# Substitutions in a minibinder against bacterial inosine-5'-monophosphate dehydrogenase

Target sequence: MRIRDLMEDEVLFVYNTTSIGQMLETIIKRRINGLPVVDQDMHVVGMLTEGDIISRSEMFSREFDPMNLSNMNVTVLMTKNPITIHPDAELSQAVAIFSATKIKQLPVISDGKLVGILSRKDIIKGMLK

Starting binder: MSIREFIKRLFDYLREQYREYGMTEELEELERMERAYNAGELSELYTLAVLLYAAIQLARRQQ

The site on the dehydrogenase was largely helical, with hydrophobic residues such as Leu24, Ile28, Ile53, Phe60 and Phe64 alongside the acidic Glu25 and Glu50. The 63-residue binder lay against it through helices 1 and 3. All structures and effects on binding described here were computed, and none has been checked by experiment.

## Design 1: F6V + E44R

F6V + E44R was predicted to be tolerated, with little net change. In helix 1, Val6 kept the contact with target Ile54 but lost Ser57 and Phe60. In helix 3, Arg44 removed a like-charge pairing with target Glu50. These effects may have cancelled, and the starting binder remained the working design.

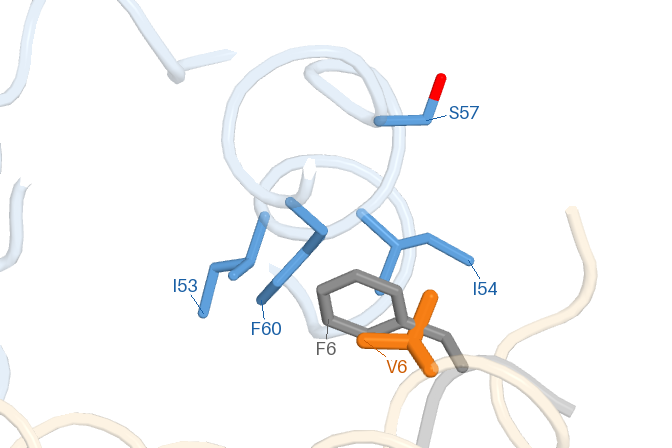
F6V near target Ile54, Ser57 and Phe60, with the old side chain gray, the new one orange and target residues blue. Each close-up shows one of several predicted models, with close polar atoms joined by dashes; the discussion ignores those that don't recur across predictions.

## Design 2: L45F + V50H

The models found L45F + V50H advantageous, and it became the working design. In helix 3, Phe45 retained leucine's contacts and also reached target Ile32, Gly34, Thr49 and Ile53. His50, like valine, lay against target Ile28. The ring's broader packing may have helped, although neither substitution was tested alone.

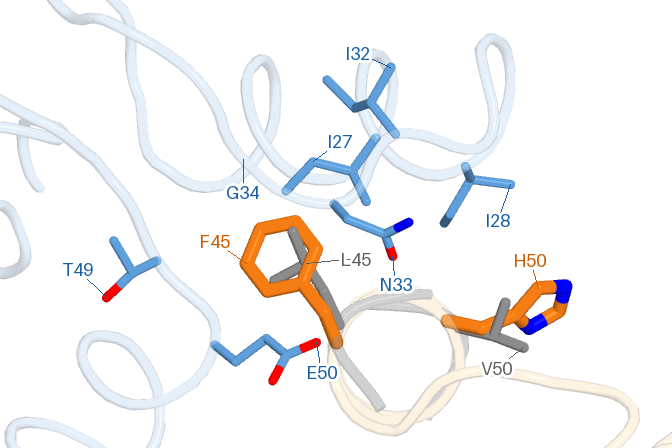
L45F + V50H beside target Ile27, Ile28, Ile32, Asn33 and Glu50.

## Design 3: F6L

F6L was predicted to be damaging and was dropped. Phe6 had packed against target Ile54, Ser57 and Phe60, whereas leucine made no steady contact. Lost packing probably explains the cost, though the still smaller valine had been tolerated alongside E44R.

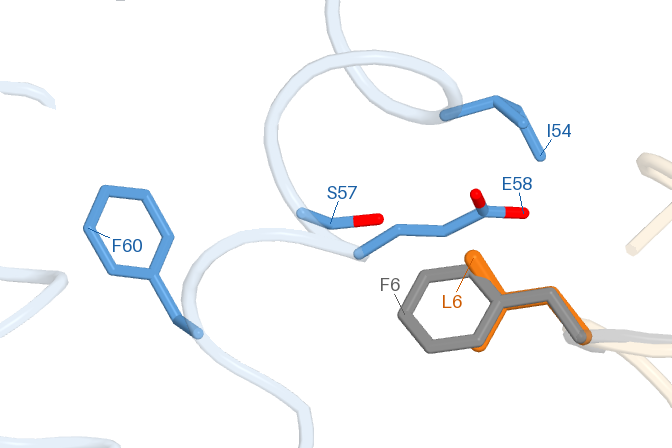
F6L near target Ile54, Ser57 and Phe60.

## Design 4: F45Y + L48W

Modeling marked F45Y + L48W as damaging, so it was set aside. Tyr45 kept most of phenylalanine's contacts, and Trp48 extended from target Ile53 to Met23 and Leu24. However, binder Ser43 lost a hydrogen bond to target Asn33, and binder Tyr46 left target Ile28. The added bulk may have displaced these neighbors.

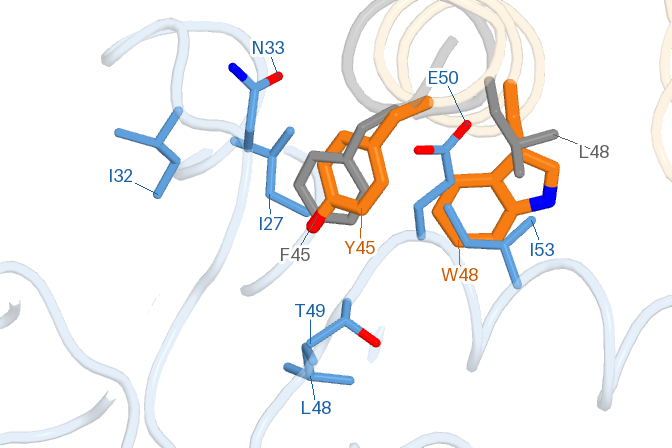
F45Y + L48W among target Ile27, Asn33, Glu50 and Ile53.

## Design 5: E5I + L48Y

E5I + L48Y was predicted to be damaging and was not kept. Position 5, in helix 1, had no steady target contact with either side chain. Tyr48 added target Phe60 to Ile53, but binder Phe45 lost target Ile32 and binder Tyr46 lost Ile28. A large ring at 48 may again have disturbed nearby packing.

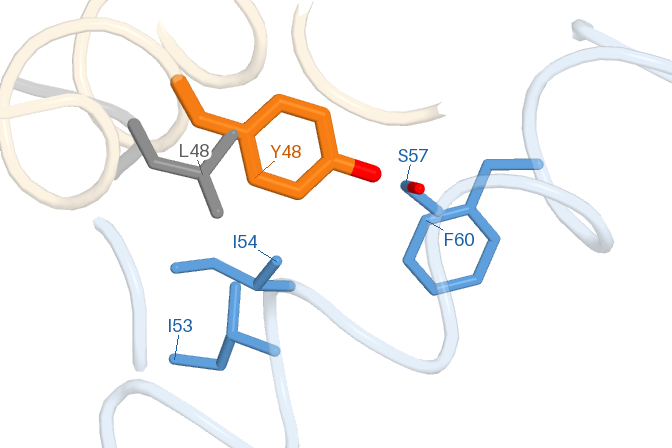
L48Y near target Ile53 and Phe60.

## Design 6: I3V

I3V was predicted to be advantageous and entered the working design. Ile3 had only grazed target Glu50 and Ile54, while valine packed against Ile54 and Ser57. Binder Met1 and Phe6 gained target Ser61 and Phe64, respectively, although binder Ser43 lost its hydrogen bond to Asn33. Removing a carbon apparently let helix 1 settle more snugly.

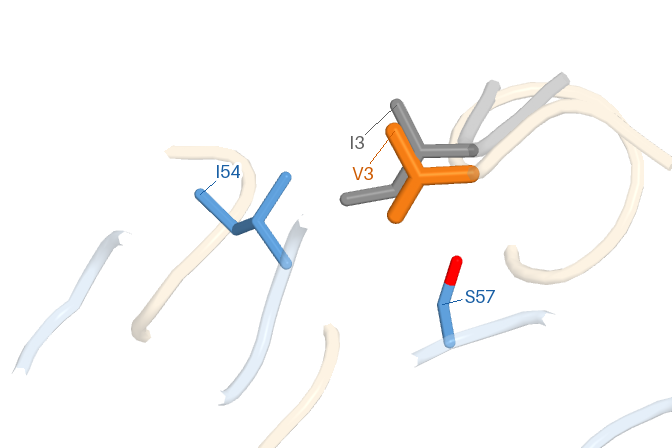
I3V near target Ile54 and Ser57, with the old binder superimposed on the new pose.

## Design 7: L52M + Y53F

The calculations rated L52M + Y53F damaging, and the working design stood. Midway along helix 3, Met52 kept target Phe60 and Leu69 but exchanged Phe64 for Leu24. Phe53 preserved tyrosine's packing on target Leu24, Glu25 and Ile28. Either the altered fit at 52 or the missing hydroxyl could have been responsible.

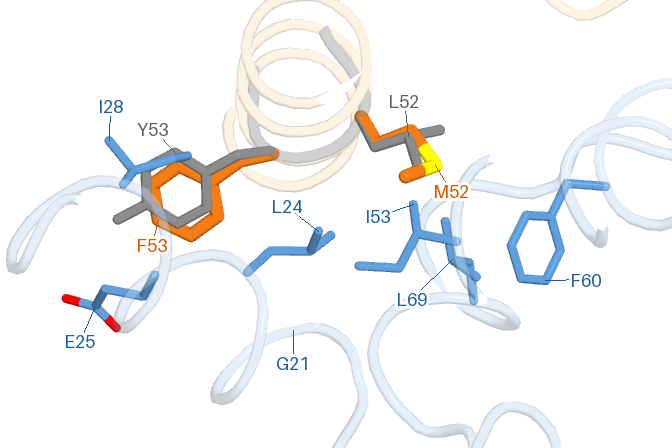
L52M + Y53F among target Leu24, Glu25, Ile28, Phe60 and Leu69.

## Design 8: F6W

F6W was predicted to be tolerated, without a gain, so phenylalanine stayed. Tryptophan kept target Ser57, Ser61 and Phe64 while trading Phe60 for Glu58. Binder Val3 gained a backbone hydrogen bond to Glu58 but lost Ser57. The surface seemed to have room for a larger ring without rewarding it.

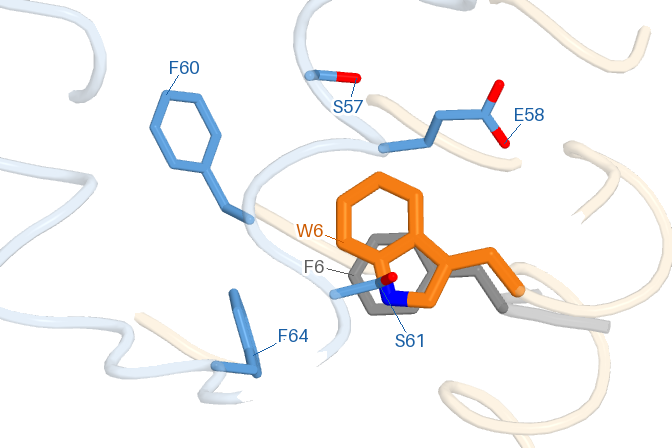
F6W beside target Ser57, Glu58, Phe60, Ser61 and Phe64.

## Design 9: L52A

L52A was predicted to be severely damaging and was discarded. Leucine had packed against target Phe60, Phe64 and Leu69, whereas alanine touched only Leu24, and the binder shifted. A methyl group presumably could not fill this hydrophobic cluster, suggesting that Leu52 anchored the pose.

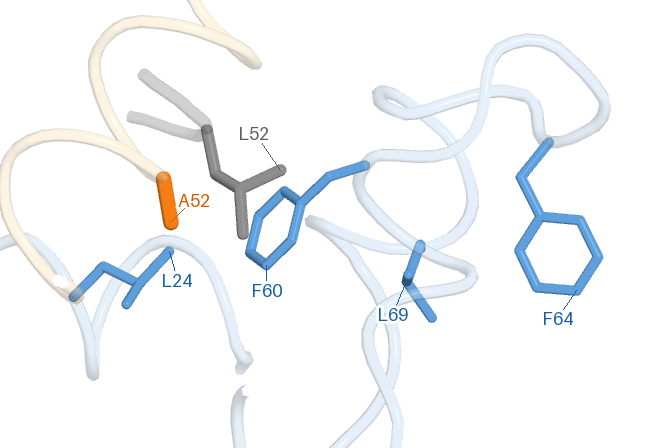
L52A among target Leu24, Phe60, Phe64 and Leu69.

## Design 10: F45R

In the models, F45R was highly damaging, and it was rejected. Arginine lay against target Glu50 and Ile54, giving up Ile27, Asn33 and Ile53. Binder Tyr46 also lost hydrogen bonds to the backbone of target Arg31 and Ile32. A long, charged side chain apparently suited this partly hydrophobic patch poorly.

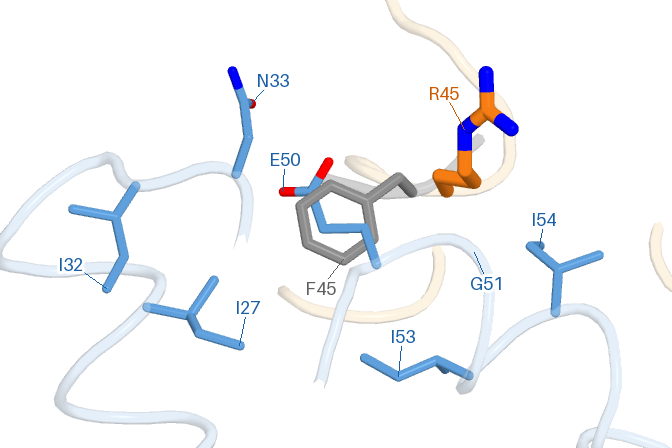
F45R near target Ile27, Asn33, Glu50, Ile53 and Ile54.

## Design 11: V3I + F45R

V3I + F45R was predicted to be severely damaging and was dropped. No reliable pose emerged to show what replaced the packing of Val3 on target Ile54 and Ser57, or of Phe45 around target Ile27. Each residue introduced had already fared worse than the one it replaced.

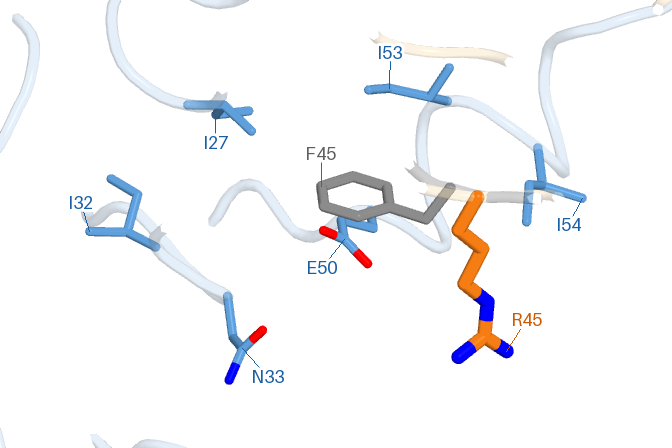
F45R with target Ile27, Asn33, Glu50 and Ile53.

## Design 12: E44W + F45Y

The prediction for E44W + F45Y was strongly damaging, leaving the working design unchanged. Glu44 had only brushed target Ile54, while Phe45 had packed on Ile27, Asn33, Glu50 and Ile53. The new binder could not be placed with confidence, so crowding by the adjacent rings remained a conjecture.

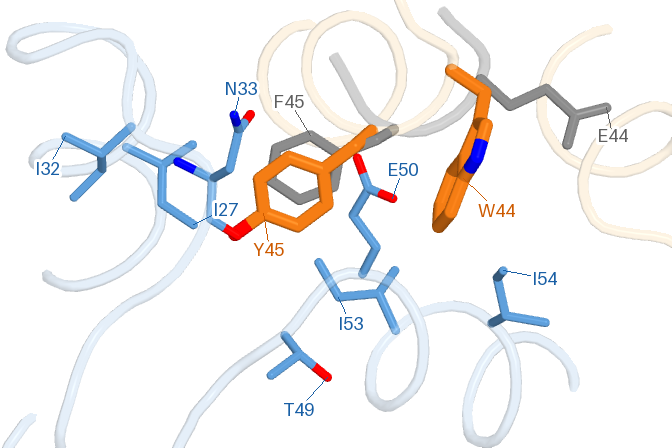
E44W + F45Y near target Ile27, Asn33, Glu50 and Ile54.

## Design 13: F45G + R60K

F45G + R60K was predicted to be advantageous and became the working design. Gly45 gave up the ring's packing and scarcely touched target Glu50 and Ile54. Near the end of helix 3, Lys60 kept target Met67 but lost arginine's hydrogen bond to Ser70. Binder Ser43 gained a hydrogen bond to target Glu50, while binder Tyr46 lost its bonds to the target backbone. These contacts did not readily explain the gain, but Phe45 was evidently dispensable.

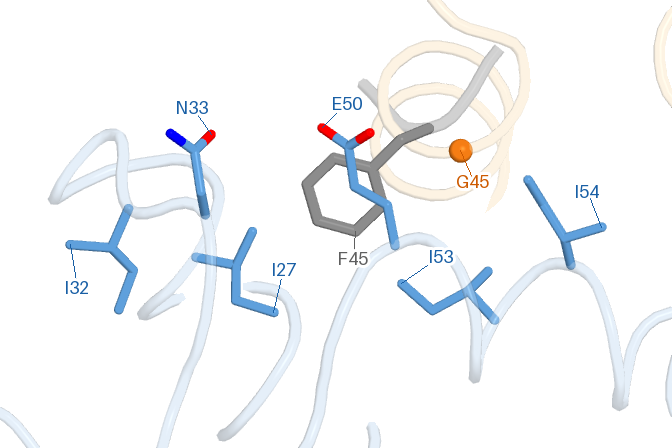
F45G near target Ile27, Glu50, Ile53 and Ile54.

## Design 14: A49T + Q57L

Modeling judged A49T + Q57L advantageous, and both were carried forward. In helix 3, Thr49 packed against target Ile28 and Ile53, which alanine had hardly reached. Position 57 made no steady target contact before or after. Threonine may have filled a small gap, although leucine could also have helped by stabilizing the helix.

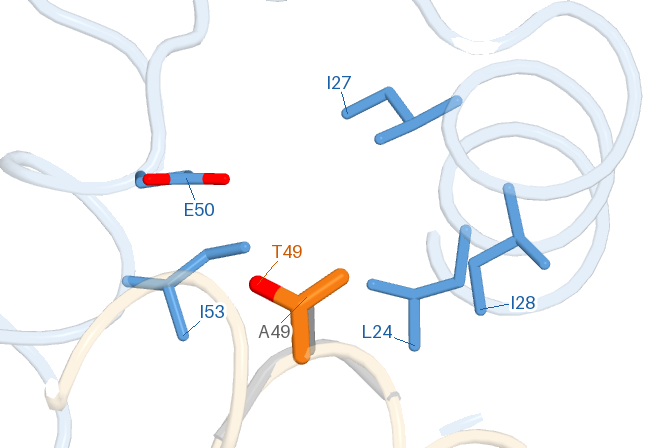
A49T among target Leu24, Ile28 and Ile53.

## Design 15: M23E + Y46H

M23E + Y46H was predicted to be tolerated, with no real change, and was not adopted. Binder position 23, in a loop, had no steady target contact in either form. His46 replaced tyrosine's glancing contact with target Glu50 with a backbone hydrogen bond, which brought no evident net benefit.

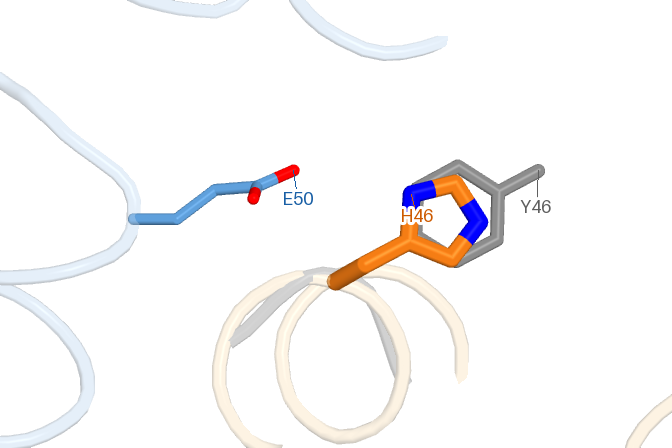
Y46H beside target Glu50.

## Design 16: E44F + Y53I

E44F + Y53I came out as severely damaging in the models and was discarded. Phe44 packed on target Ile54, Ile53 of the binder retained tyrosine's partners Leu24, Glu25 and Ile28, and binder Lys60 gained a salt bridge to target Glu25. The contacts left the loss unexplained, though isoleucine may have covered that surface less well than a ring.

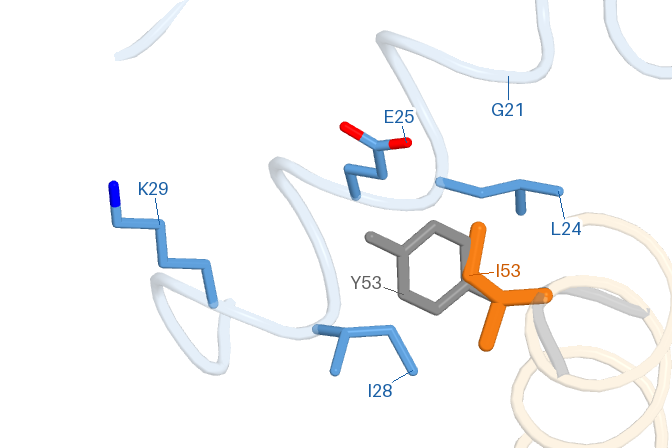
Y53I against target Leu24, Glu25 and Ile28.

## Design 17: E44I + A55S

E44I + A55S was predicted to be tolerated but no better, so the working design stood. Ile44 packed on target Ile54, which glutamate had only grazed, and Ser55, in helix 3, kept alanine's contact with target Phe64. Serine was probably small enough to preserve that fit.

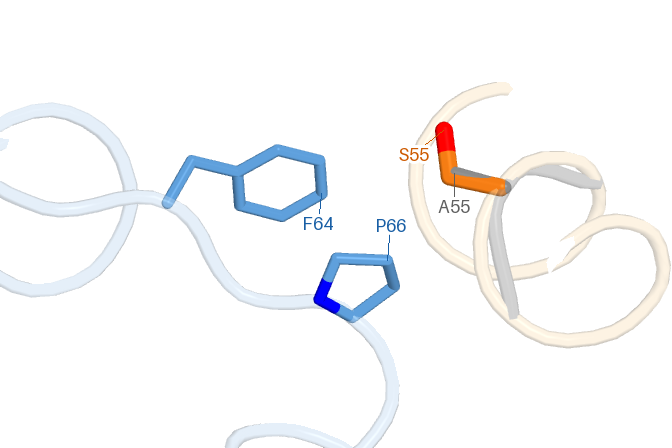
A55S beside target Phe64 and Pro66.

## Design 18: L52K + K60Y

The models found L52K + K60Y highly damaging, and it was rejected. Lys52 left target Phe60 and Leu69 and formed a salt bridge with Glu58. Tyr60 moved from target Met67 to Gly21, Gln22 and Glu25 as the pose shifted. Placing a charge in the hydrophobic cluster probably dislodged the anchor.

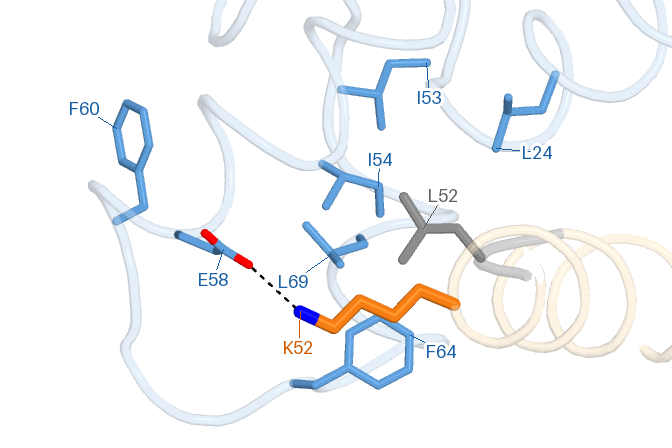
L52K among target Glu58, Phe60, Phe64 and Leu69.

## Design 19: G45R + T49W

G45R + T49W was predicted to be severely damaging and was not kept. Arg45 formed a salt bridge with target Glu50 but approached the like-charged Lys104. Trp49 lost target Ile28 while spreading onto Leu24, Ile27 and Glu50. Repulsion, excess bulk or both may have outweighed the new contacts.

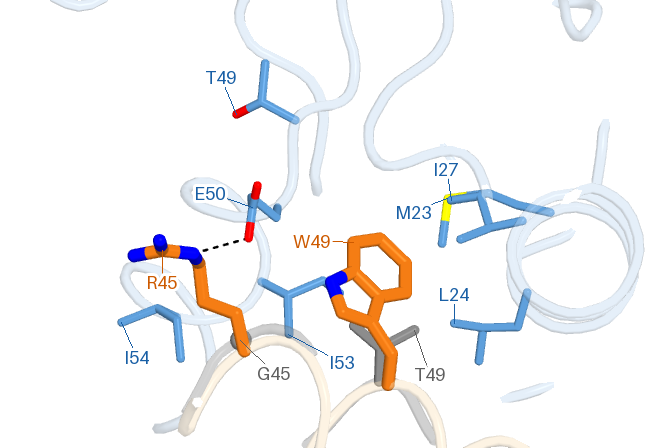
G45R + T49W among target Leu24, Ile27, Glu50 and Ile53.

## The resulting binder

The best binder was design 14: MSVREFIKRLFDYLREQYREYGMTEELEELERMERAYNAGELSEGYTLTHLLYAAILLAKRQQ

It differed from the start by I3V + L45G + A49T + V50H + Q57L + R60K. It was predicted to be far better, with a confidently modeled interface.

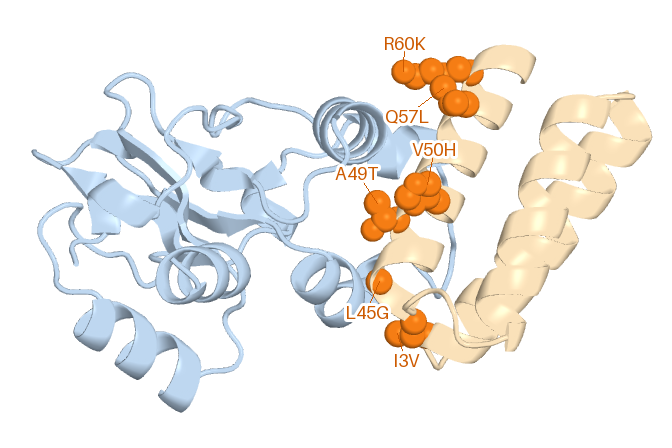
The whole final complex, with the target pale blue, the binder pale orange and side chains that differ from the start shown as orange spheres.

## What the target wants

The predictions favored hydrophobic packing centered on binder Leu52, against target Phe60, Phe64 and Leu69. In helix 1, they favored valine at 3 against target Ile54, and phenylalanine or tryptophan at 6 near Phe64. In helix 3, the best binder placed Leu48, Thr49, His50 and Tyr53 over target Leu24, Ile28 and Ile53, although the evidence for each came from paired substitutions. Binder Ala55, Ile56, Ala59 and Lys60 covered target Phe64, Pro66 and Met67. Position 45 could do without a side chain.

The models argued most directly against alanine at 52, arginine at 45 and leucine at 6. Designs with lysine at 52, large rings at 44, 48 or 49, or a replacement for Tyr53 also fared worse, always alongside a second substitution. New salt bridges did not rescue such designs, and a close fit appeared to matter more than added contacts.